Substitutions in a minibinder against a putative VirB7 lipoprotein

The starting design was an 89-residue minibinder that laid two helices against a mostly helical face of its target, the putative type IV secretion system lipoprotein VirB7 from Mucilaginibacter. Every structure and binding outcome here came from prediction, and none was measured.

Target sequence: MRKIFLFAFAALALTACNDPKSQEKAILDDVIKIHDSVMTYDDQLMHNKMKLDTLMNIAKNEEAKARIKDLVGRLNKADSSMSNWMNKFDAAQKGKSHTEIMNYLSEQKKQVKAIDSVVKSAVTESAEYLKPFKK

Starting binder: QEEEDDFIKTILRHILFALKLLRAILEEPKDDDDDDDDKDEIISRIVDYIIHLINMFKKRVENNEMFNEEERRMVREFFQMLIELLPSL

Backbone model:
């Protein structure tokens, strides 16, 4: 009896791992986790942009102006990419097959991962540039 | 002014996104088996995420002079109602 119960428990665990709905929810959870990661950078993104805009207004050096413009452009692109992705994301997937849903969510996971990388890079690079400026 | 408005709009977009996710999960047909445990975990994460976003928005509104005091009070009351409602879902 104990051995039969253990085998039944193991079979249930394997079945749960392969269940189509569980697979869909797992990849959706990954997408949400990545989105949450991007969200943690929103405050720093805006602060860095404000500081760069201020520096741009007083910059005299053309090399500095070009670098500031590049950093602001990257911050703006990162913000727009995230906003556009959120507007287009369809979590409901009404009427779609399991295969269609998995393909869609896998593609969305790749897209939001790319956005996360762009956001982190833009925030990190702008923060490093701003480091010698106290405010 | 424009930078503060952009930040507020960004927070509201994230809150809307989280509500879209919650609505989609709640409208999904219920399965008798594993979906209940997985569904509850995902719902809990979305609720925590929405609460986090609302708290960030409240902090911004309370420290921001763009809204007058009456407008800030109305916004705080709106988001407080959302926070109180979310655990019921």
């Amino acid at each position: 009896m104990r051995k039969i119960f253990l085998f039944a428990f193991a079979a249930l665990a394997l079945t749960a791992c392969n269940d189509p709905k569980s697979q869909e929810k797992a990849i959706l959870d990954d997408v949400i986790k990545i989105h949450d990661s991007v969200m943690t950078y929103d405050d720093q993104l805006m602060h860095n942009k404000m500081k760069l805009d201020t520096l741009m207004n007083i910059a005299k050096n053309e090399e500095a102006k070009a670098r500031i413009k590049d950093l602001v452009g990257r911050l703006n692109k990162a913000d727009s990419s995230m906003s556009n992705w959120m507007n287009k994301f369809d979590a409901a997937q009404k009427g779609k097959s399991h295969t269609e849903i998995m393909n869609y969510l896998s593609e969305q996971k790749k897209q939001v991962k790319a956005i996360d990388s762009v956001v982190k890079s833009a925030v990190t690079e702008s923060a490093e540039y701003l480091k010698p400026f106290k405010k | 002014q424009e930078e503060e408005d952009d930040f507020i709009k960004t927070i509201l977009r994230h809150i809307l996104f989280a509500l879209k996710l919650l609505r989609a999960i709640l409208e999904e047909p219920k399965d008798d088996d594993d979906d209940d445990d997985d569904k509850d975990e995902i719902i809990s994460r979305i609720v925590d995420y929405i609460i986090h976003l609302i708290n960030m928005f409240k902090k911004r509104v309370e420290n921001n002079e763009m809204f007058n005091e009456e407008e800030r009070r109305m916004v705080r009351e709106f988001f407080q109602m959302l926070i109180e409602l979310l655990p019921s879902l």

The binder's first helix ran from E3, beside target M50, through H14 and F17, around target H35 and M86, to A24, against target A91 and A92. On its second helix, R45 formed salt bridges with target D29 and D36, while Y49 and L53 rested on target M39. Each step altered the working design, meaning the best one so far.

Step 1. With F to L at position 7, F to G at 17 and D to L at 38, the predicted hold on the target was looser. Binder F7 had lain against target D43 and M46, and F17 among target H35, W85, M86 and F89. No reliable pose emerged. Glycine would empty that largely aromatic pocket and weaken the helix, though its role was not isolated.

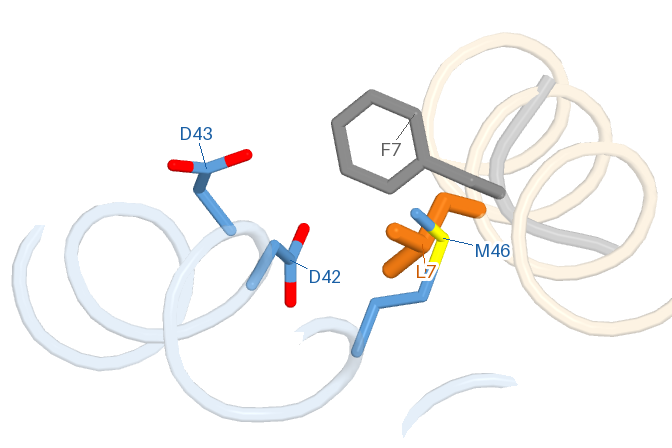
F to L at binder position 7, overlaid on the earlier pose near target D42, D43 and M46, with the old side chain gray, the new one orange and target residues blue. The close-ups each come from a single predicted structure, whose polar contacts are dashed; some don't hold up in repeat predictions, and the text doesn't count them.

Step 2. Modeling suggested that, upon I to L at position 25, D to K at 34 and D to E at 38, the binder gained affinity. Binder L25 settled against target K25, and the longer E38 hydrogen-bonded to target S22. K34 made no lasting contact but removed a negative charge near target D19. Any of these could have helped, and all were carried forward.

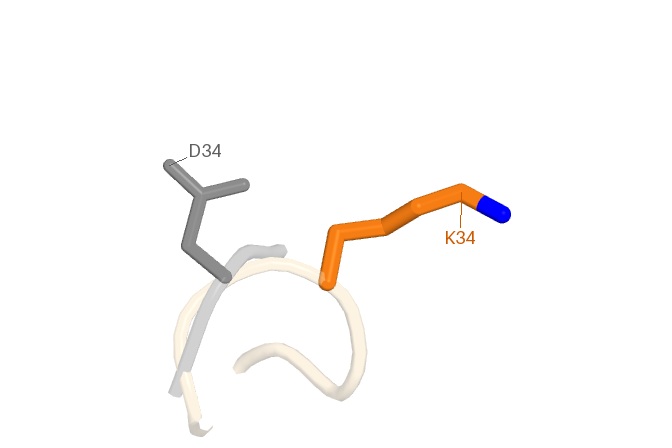
D to K at binder position 34, with the earlier binder overlaid on the variant's pose and no target residue near enough to draw.

Step 3. When E to F at position 3 was modeled, the complex was essentially unaffected. The ring touched target M46, H47 and M50, but the glutamate's hydrogen bond to H47 was gone, perhaps an even trade. The working design kept E3.

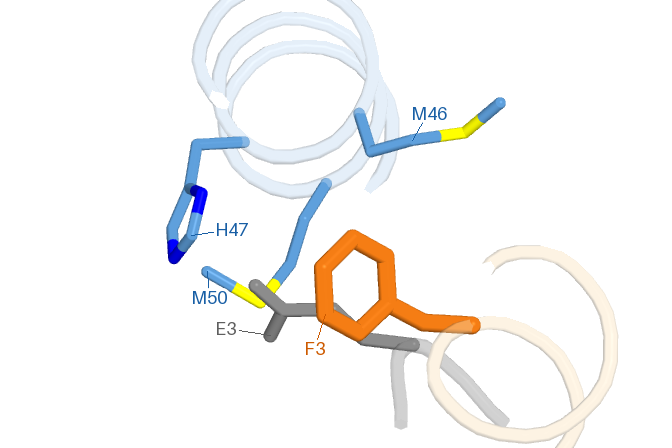
E to F at binder position 3, with target M46, H47 and M50.

Step 4. When L to E at position 21 was introduced, predicted binding declined sharply. The leucine had nestled against target I32 and F89, and the variant could not be placed reliably. The likely cause was a charge on a greasy patch, where it would shed water without compensation.

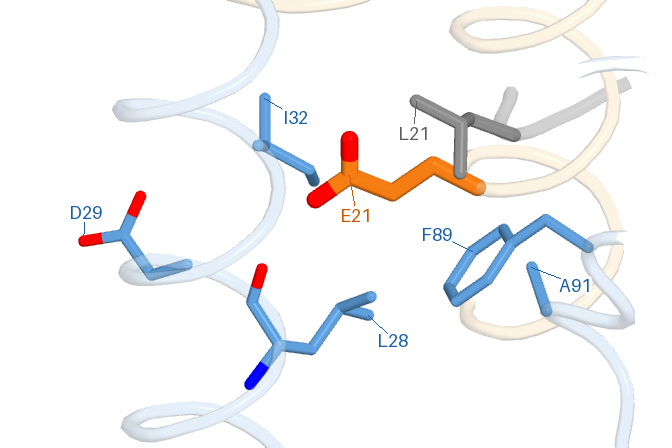
L to E at binder position 21, overlaid on the earlier pose near target L28, I32 and F89.

Step 5. Computationally, the binder carrying K to H at position 39, I to V at 42 and Y to F at 49 bound less well than the working design. Binder H39 hydrogen-bonded to target K25, but F49 lost touch with target H35, and V42 left target K25 and D29 for target L12. The pose shifted, breaking binder R45's salt bridge with target D29 and obscuring which substitution was responsible.

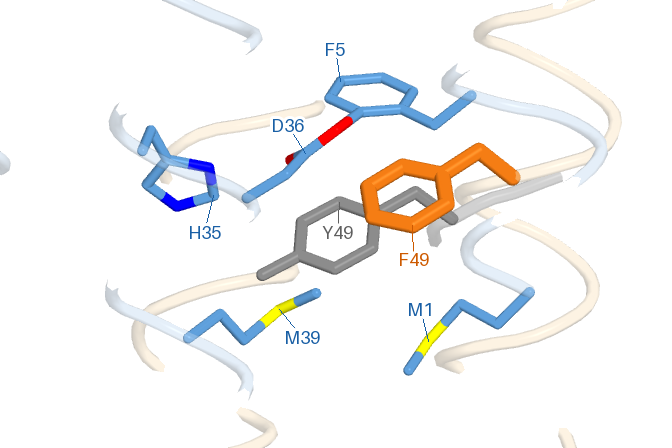
Y to F at binder position 49, with target H35, D36 and M39.

Step 6. With L to I at position 21, E to D at 28 and Y to H at 49, the predicted hold was neither firmer nor looser. Binder I21 still covered target I32 and F89, D28 switched the salt bridge from target K25 to K21, and H49 added a hydrogen bond to target D36. Each largely preserved the old chemistry, and none was kept.

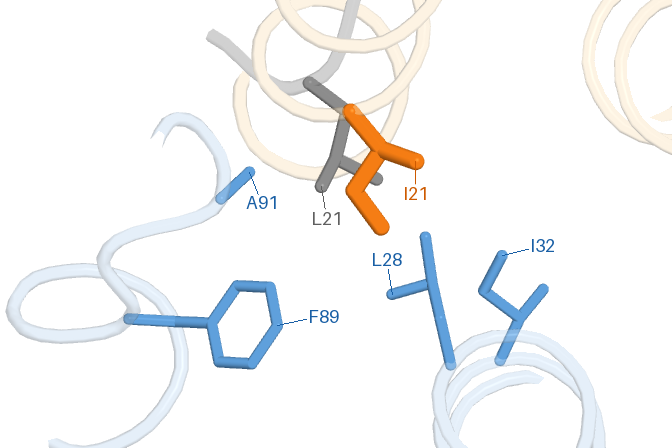
L to I at binder position 21, with target I32, F89 and A91.

Step 7. Upon F to K at position 7, R to Q at 13 and F to L at 17, modeling suggested a large loss of affinity. No dependable pose was found. Binder R13 had only grazed the target, so suspicion fell on the lost rings, particularly F17, which leucine may have been too small to replace against target W85 and F89.

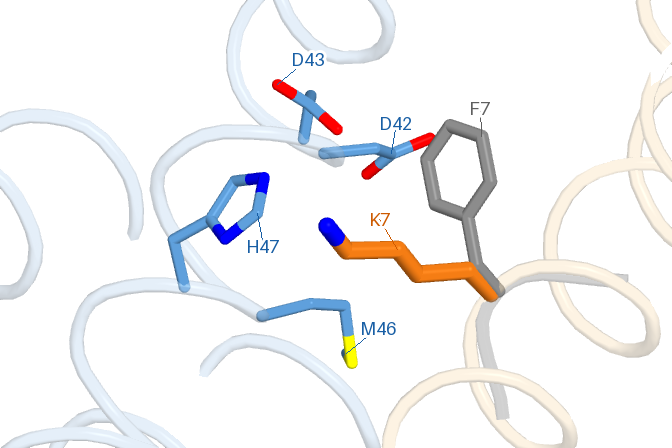
F to K at binder position 7, overlaid on the earlier pose near target D43 and M46.

Step 8. When E to N at position 28, K to L at 39 and I to F at 42 were modeled, the complex was destabilized. Neutral binder N28 lost the salt bridge to target K25, L39 scarcely reached that lysine, and F42 lay on target L28 and D29 instead. Binder L25 also let go of target K25, so the combined retreat from it plausibly mattered.

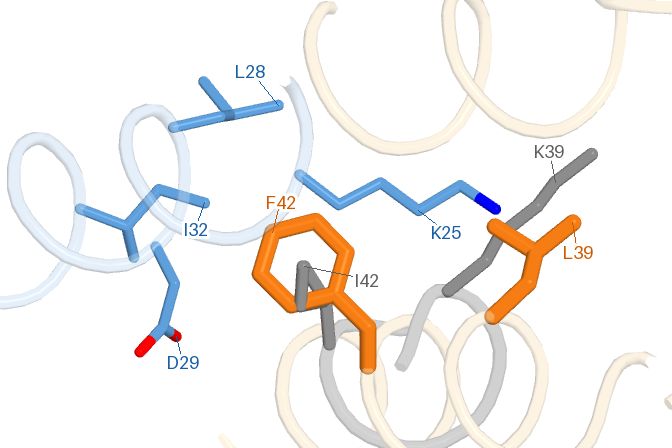
I to F at binder position 42 and K to L at 39, with target K25, L28 and D29.

Step 9. When F to P at position 7, L to Y at 21 and E to D at 27 were introduced, predicted binding fell steeply. The pose was too uncertain to interpret. Proline could have disrupted the first helix, and tyrosine could have crowded target I32 and F89. Binder E27 had merely brushed target K94.

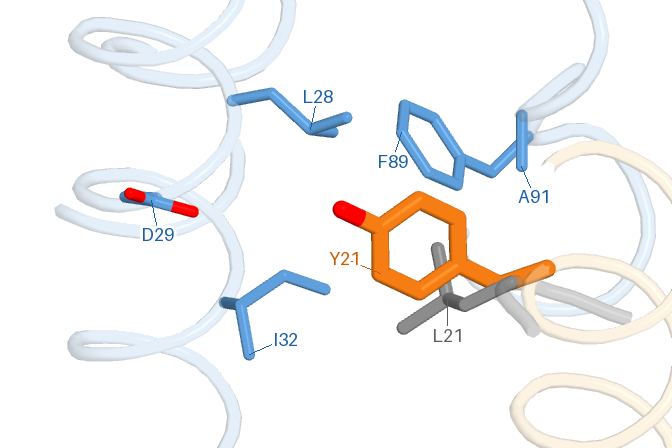
L to Y at binder position 21, with target L28, I32 and F89.

Step 10. Computationally, the binder carrying A to Y at position 18 bound far more favorably than the working design. The alanine had made no steady contact, whereas the tyrosine lay against target H35 and M39 and hydrogen-bonded to target D36. It apparently filled unused space with a ring while offering the acid a hydroxyl. This became the working design.

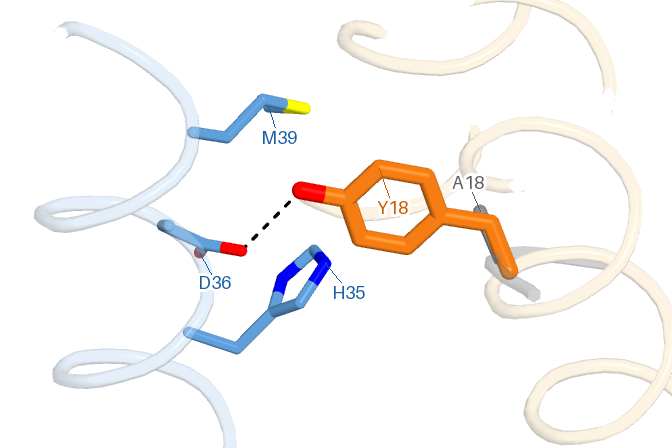
A to Y at binder position 18, with target H35, D36 and M39.

Step 11. With Y to L at position 18, K to R at 20 and L to F at 21, the predicted hold was much looser. Binder L18 kept target H35 but lost target M39 and D36. R20 bonded to the backbone of target M86, and F21 spread onto target F89 and A91, yet these additions did not compensate. Given step 10, losing the tyrosine was the likeliest cause.

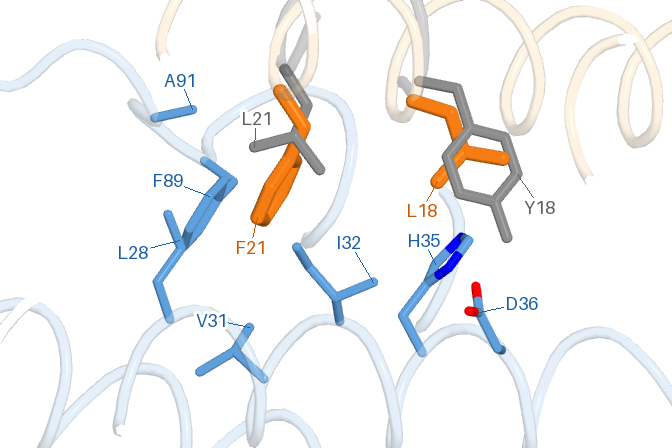
L to F at binder position 21 and Y to L at 18, with target I32, H35, D36 and F89.

Step 12. Modeling suggested that, upon F to N at position 7, A to W at 24 and Y to N at 49, the binder retained its affinity. Both asparagines made only glancing contact, while W24 reached target L28, A91, Q93 and L105. Gains may have offset losses, or the rings at 7 and 49 may have contributed little. Nothing was carried forward.

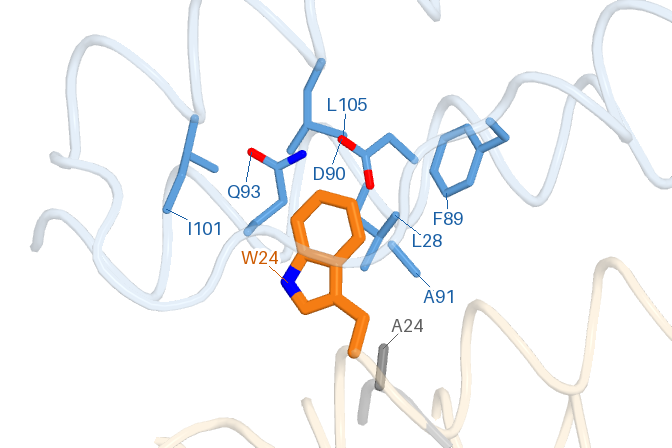
A to W at binder position 24, with target L28, A91, Q93 and L105.

Step 13. When E to D at position 3, F to I at 7 and R to K at 60 were modeled, the complex was about as stable. Binder D3 stayed on target M50, though near the like-charged target D53. I7 kept target M46 but lost D43, and neither residue at 60 made steady contact. Position 7 again appeared tolerant, and the working design stood.

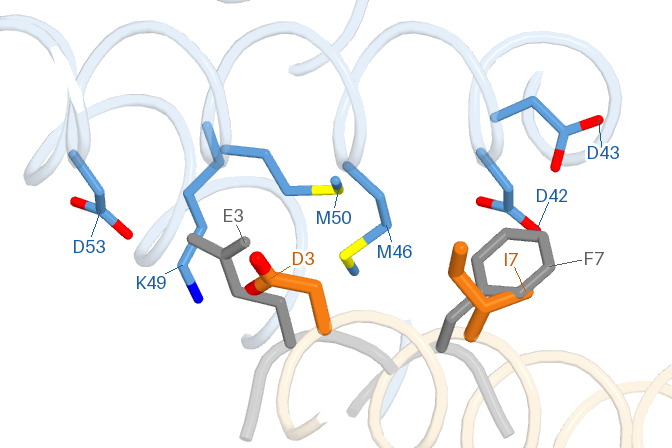
F to I at binder position 7 and E to D at 3, with target M46, M50 and D53.

Step 14. When F to L at position 17, L to I at 25 and R to Y at 60 were introduced, predicted binding declined greatly. No trustworthy pose remained. Binder R60 had lacked a steady partner and the starting design had tolerated I25, which pointed to losing F17 from its pocket by target W85 and F89.

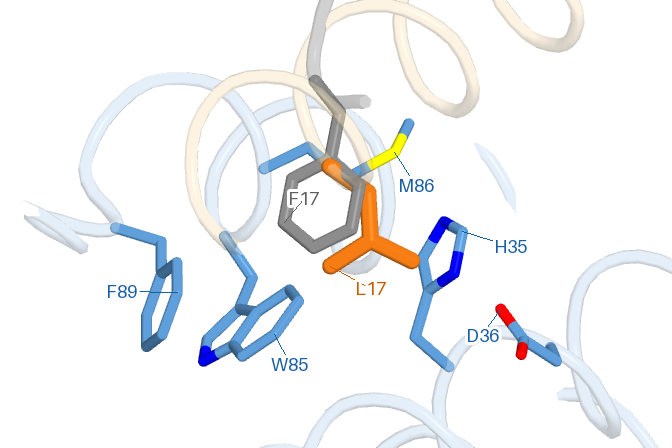
F to L at binder position 17, overlaid on the earlier pose near target H35, W85, M86 and F89.

Step 15. Computationally, the binder carrying E to F at position 3, D to E at 6 and R to E at 13 bound better than the working design. Binder F3 extended the contact from target M50 to K49 and D53. E6 preserved a salt bridge with target K49, and E13 a hydrogen bond to target S83. Since F3 alone had been neutral earlier, the contacts did not clearly explain the gain. All three were kept.

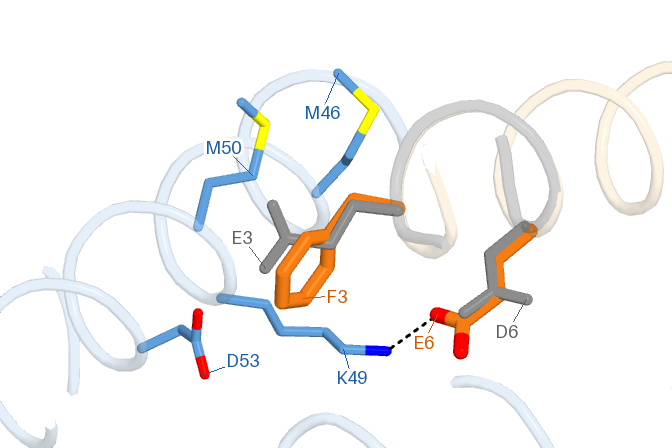
E to F at binder position 3 and D to E at 6, with target K49, M50 and D53.

Step 16. With F to M at position 7, L to I at 21 and E to D at 28, the predicted hold was much the same. Binder M7 kept only target M46, I21 matched the leucine's contacts, and D28 paired with target K21 instead of K25. Similar chemistry seemed sufficient, but the working design stayed.

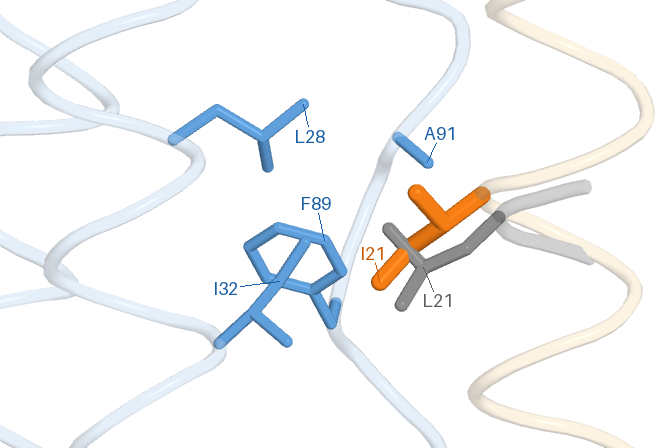
L to I at binder position 21, with target L28, I32 and F89.

Step 17. Upon L to I at position 21, E to D at 28 and D to A at 35, modeling suggested little change in affinity. Binder I21 held the same hydrophobic patch and D28 kept the bridge to target K25. A35 gained a contact with target K21, to no evident benefit. These were not adopted.

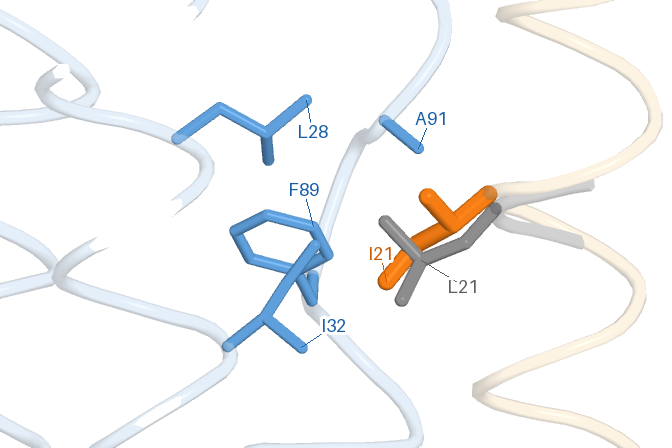
L to I at binder position 21, with target I32, F89 and A91.

The best design overall came from step 15 and included the substitutions from steps 2 and 10. It had a confidently modeled interface and was predicted to bind far better than the start.

Final binder: QEFEDEFIKTILEHILFYLKLLRALLEEPKDDDKDDDEKDEIISRIVDYIIHLINMFKKRVENNEMFNEEERRMVREFFQMLIELLPSL

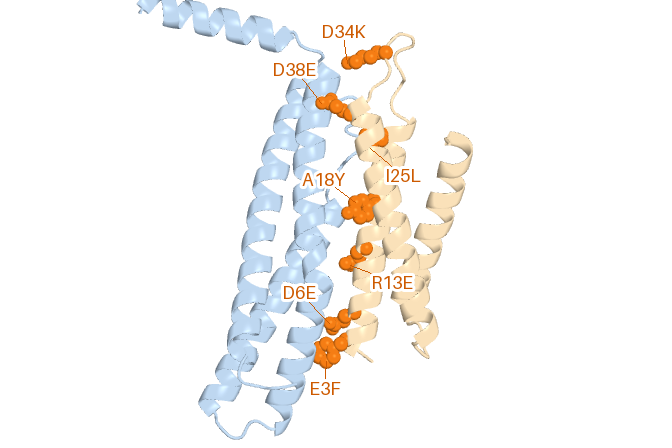
The final complex, with the target pale blue, the binder pale orange and side chains that differ from the start as orange spheres.

The predictions favored a core on the binder's first helix: phenylalanine at 17 against target H35, W85, M86 and F89, tyrosine at 18 reaching target M39 and D36, and leucine or isoleucine at 21 on target I32 and F89. Binder H14, which hydrogen-bonded to target H35 and D42, was never varied, nor was R45, which paired with target D29 and D36.

Around that core, they favored an acid at binder position 28 facing target K21 or K25, and retained packing on target K25. Positions 7 and 49 accepted several side chains, at least in combination. The clearest thing to avoid was glutamate at 21. Shrinking 17 or 18, or putting an aromatic at 21, also accompanied predicted losses every time, though always alongside other substitutions.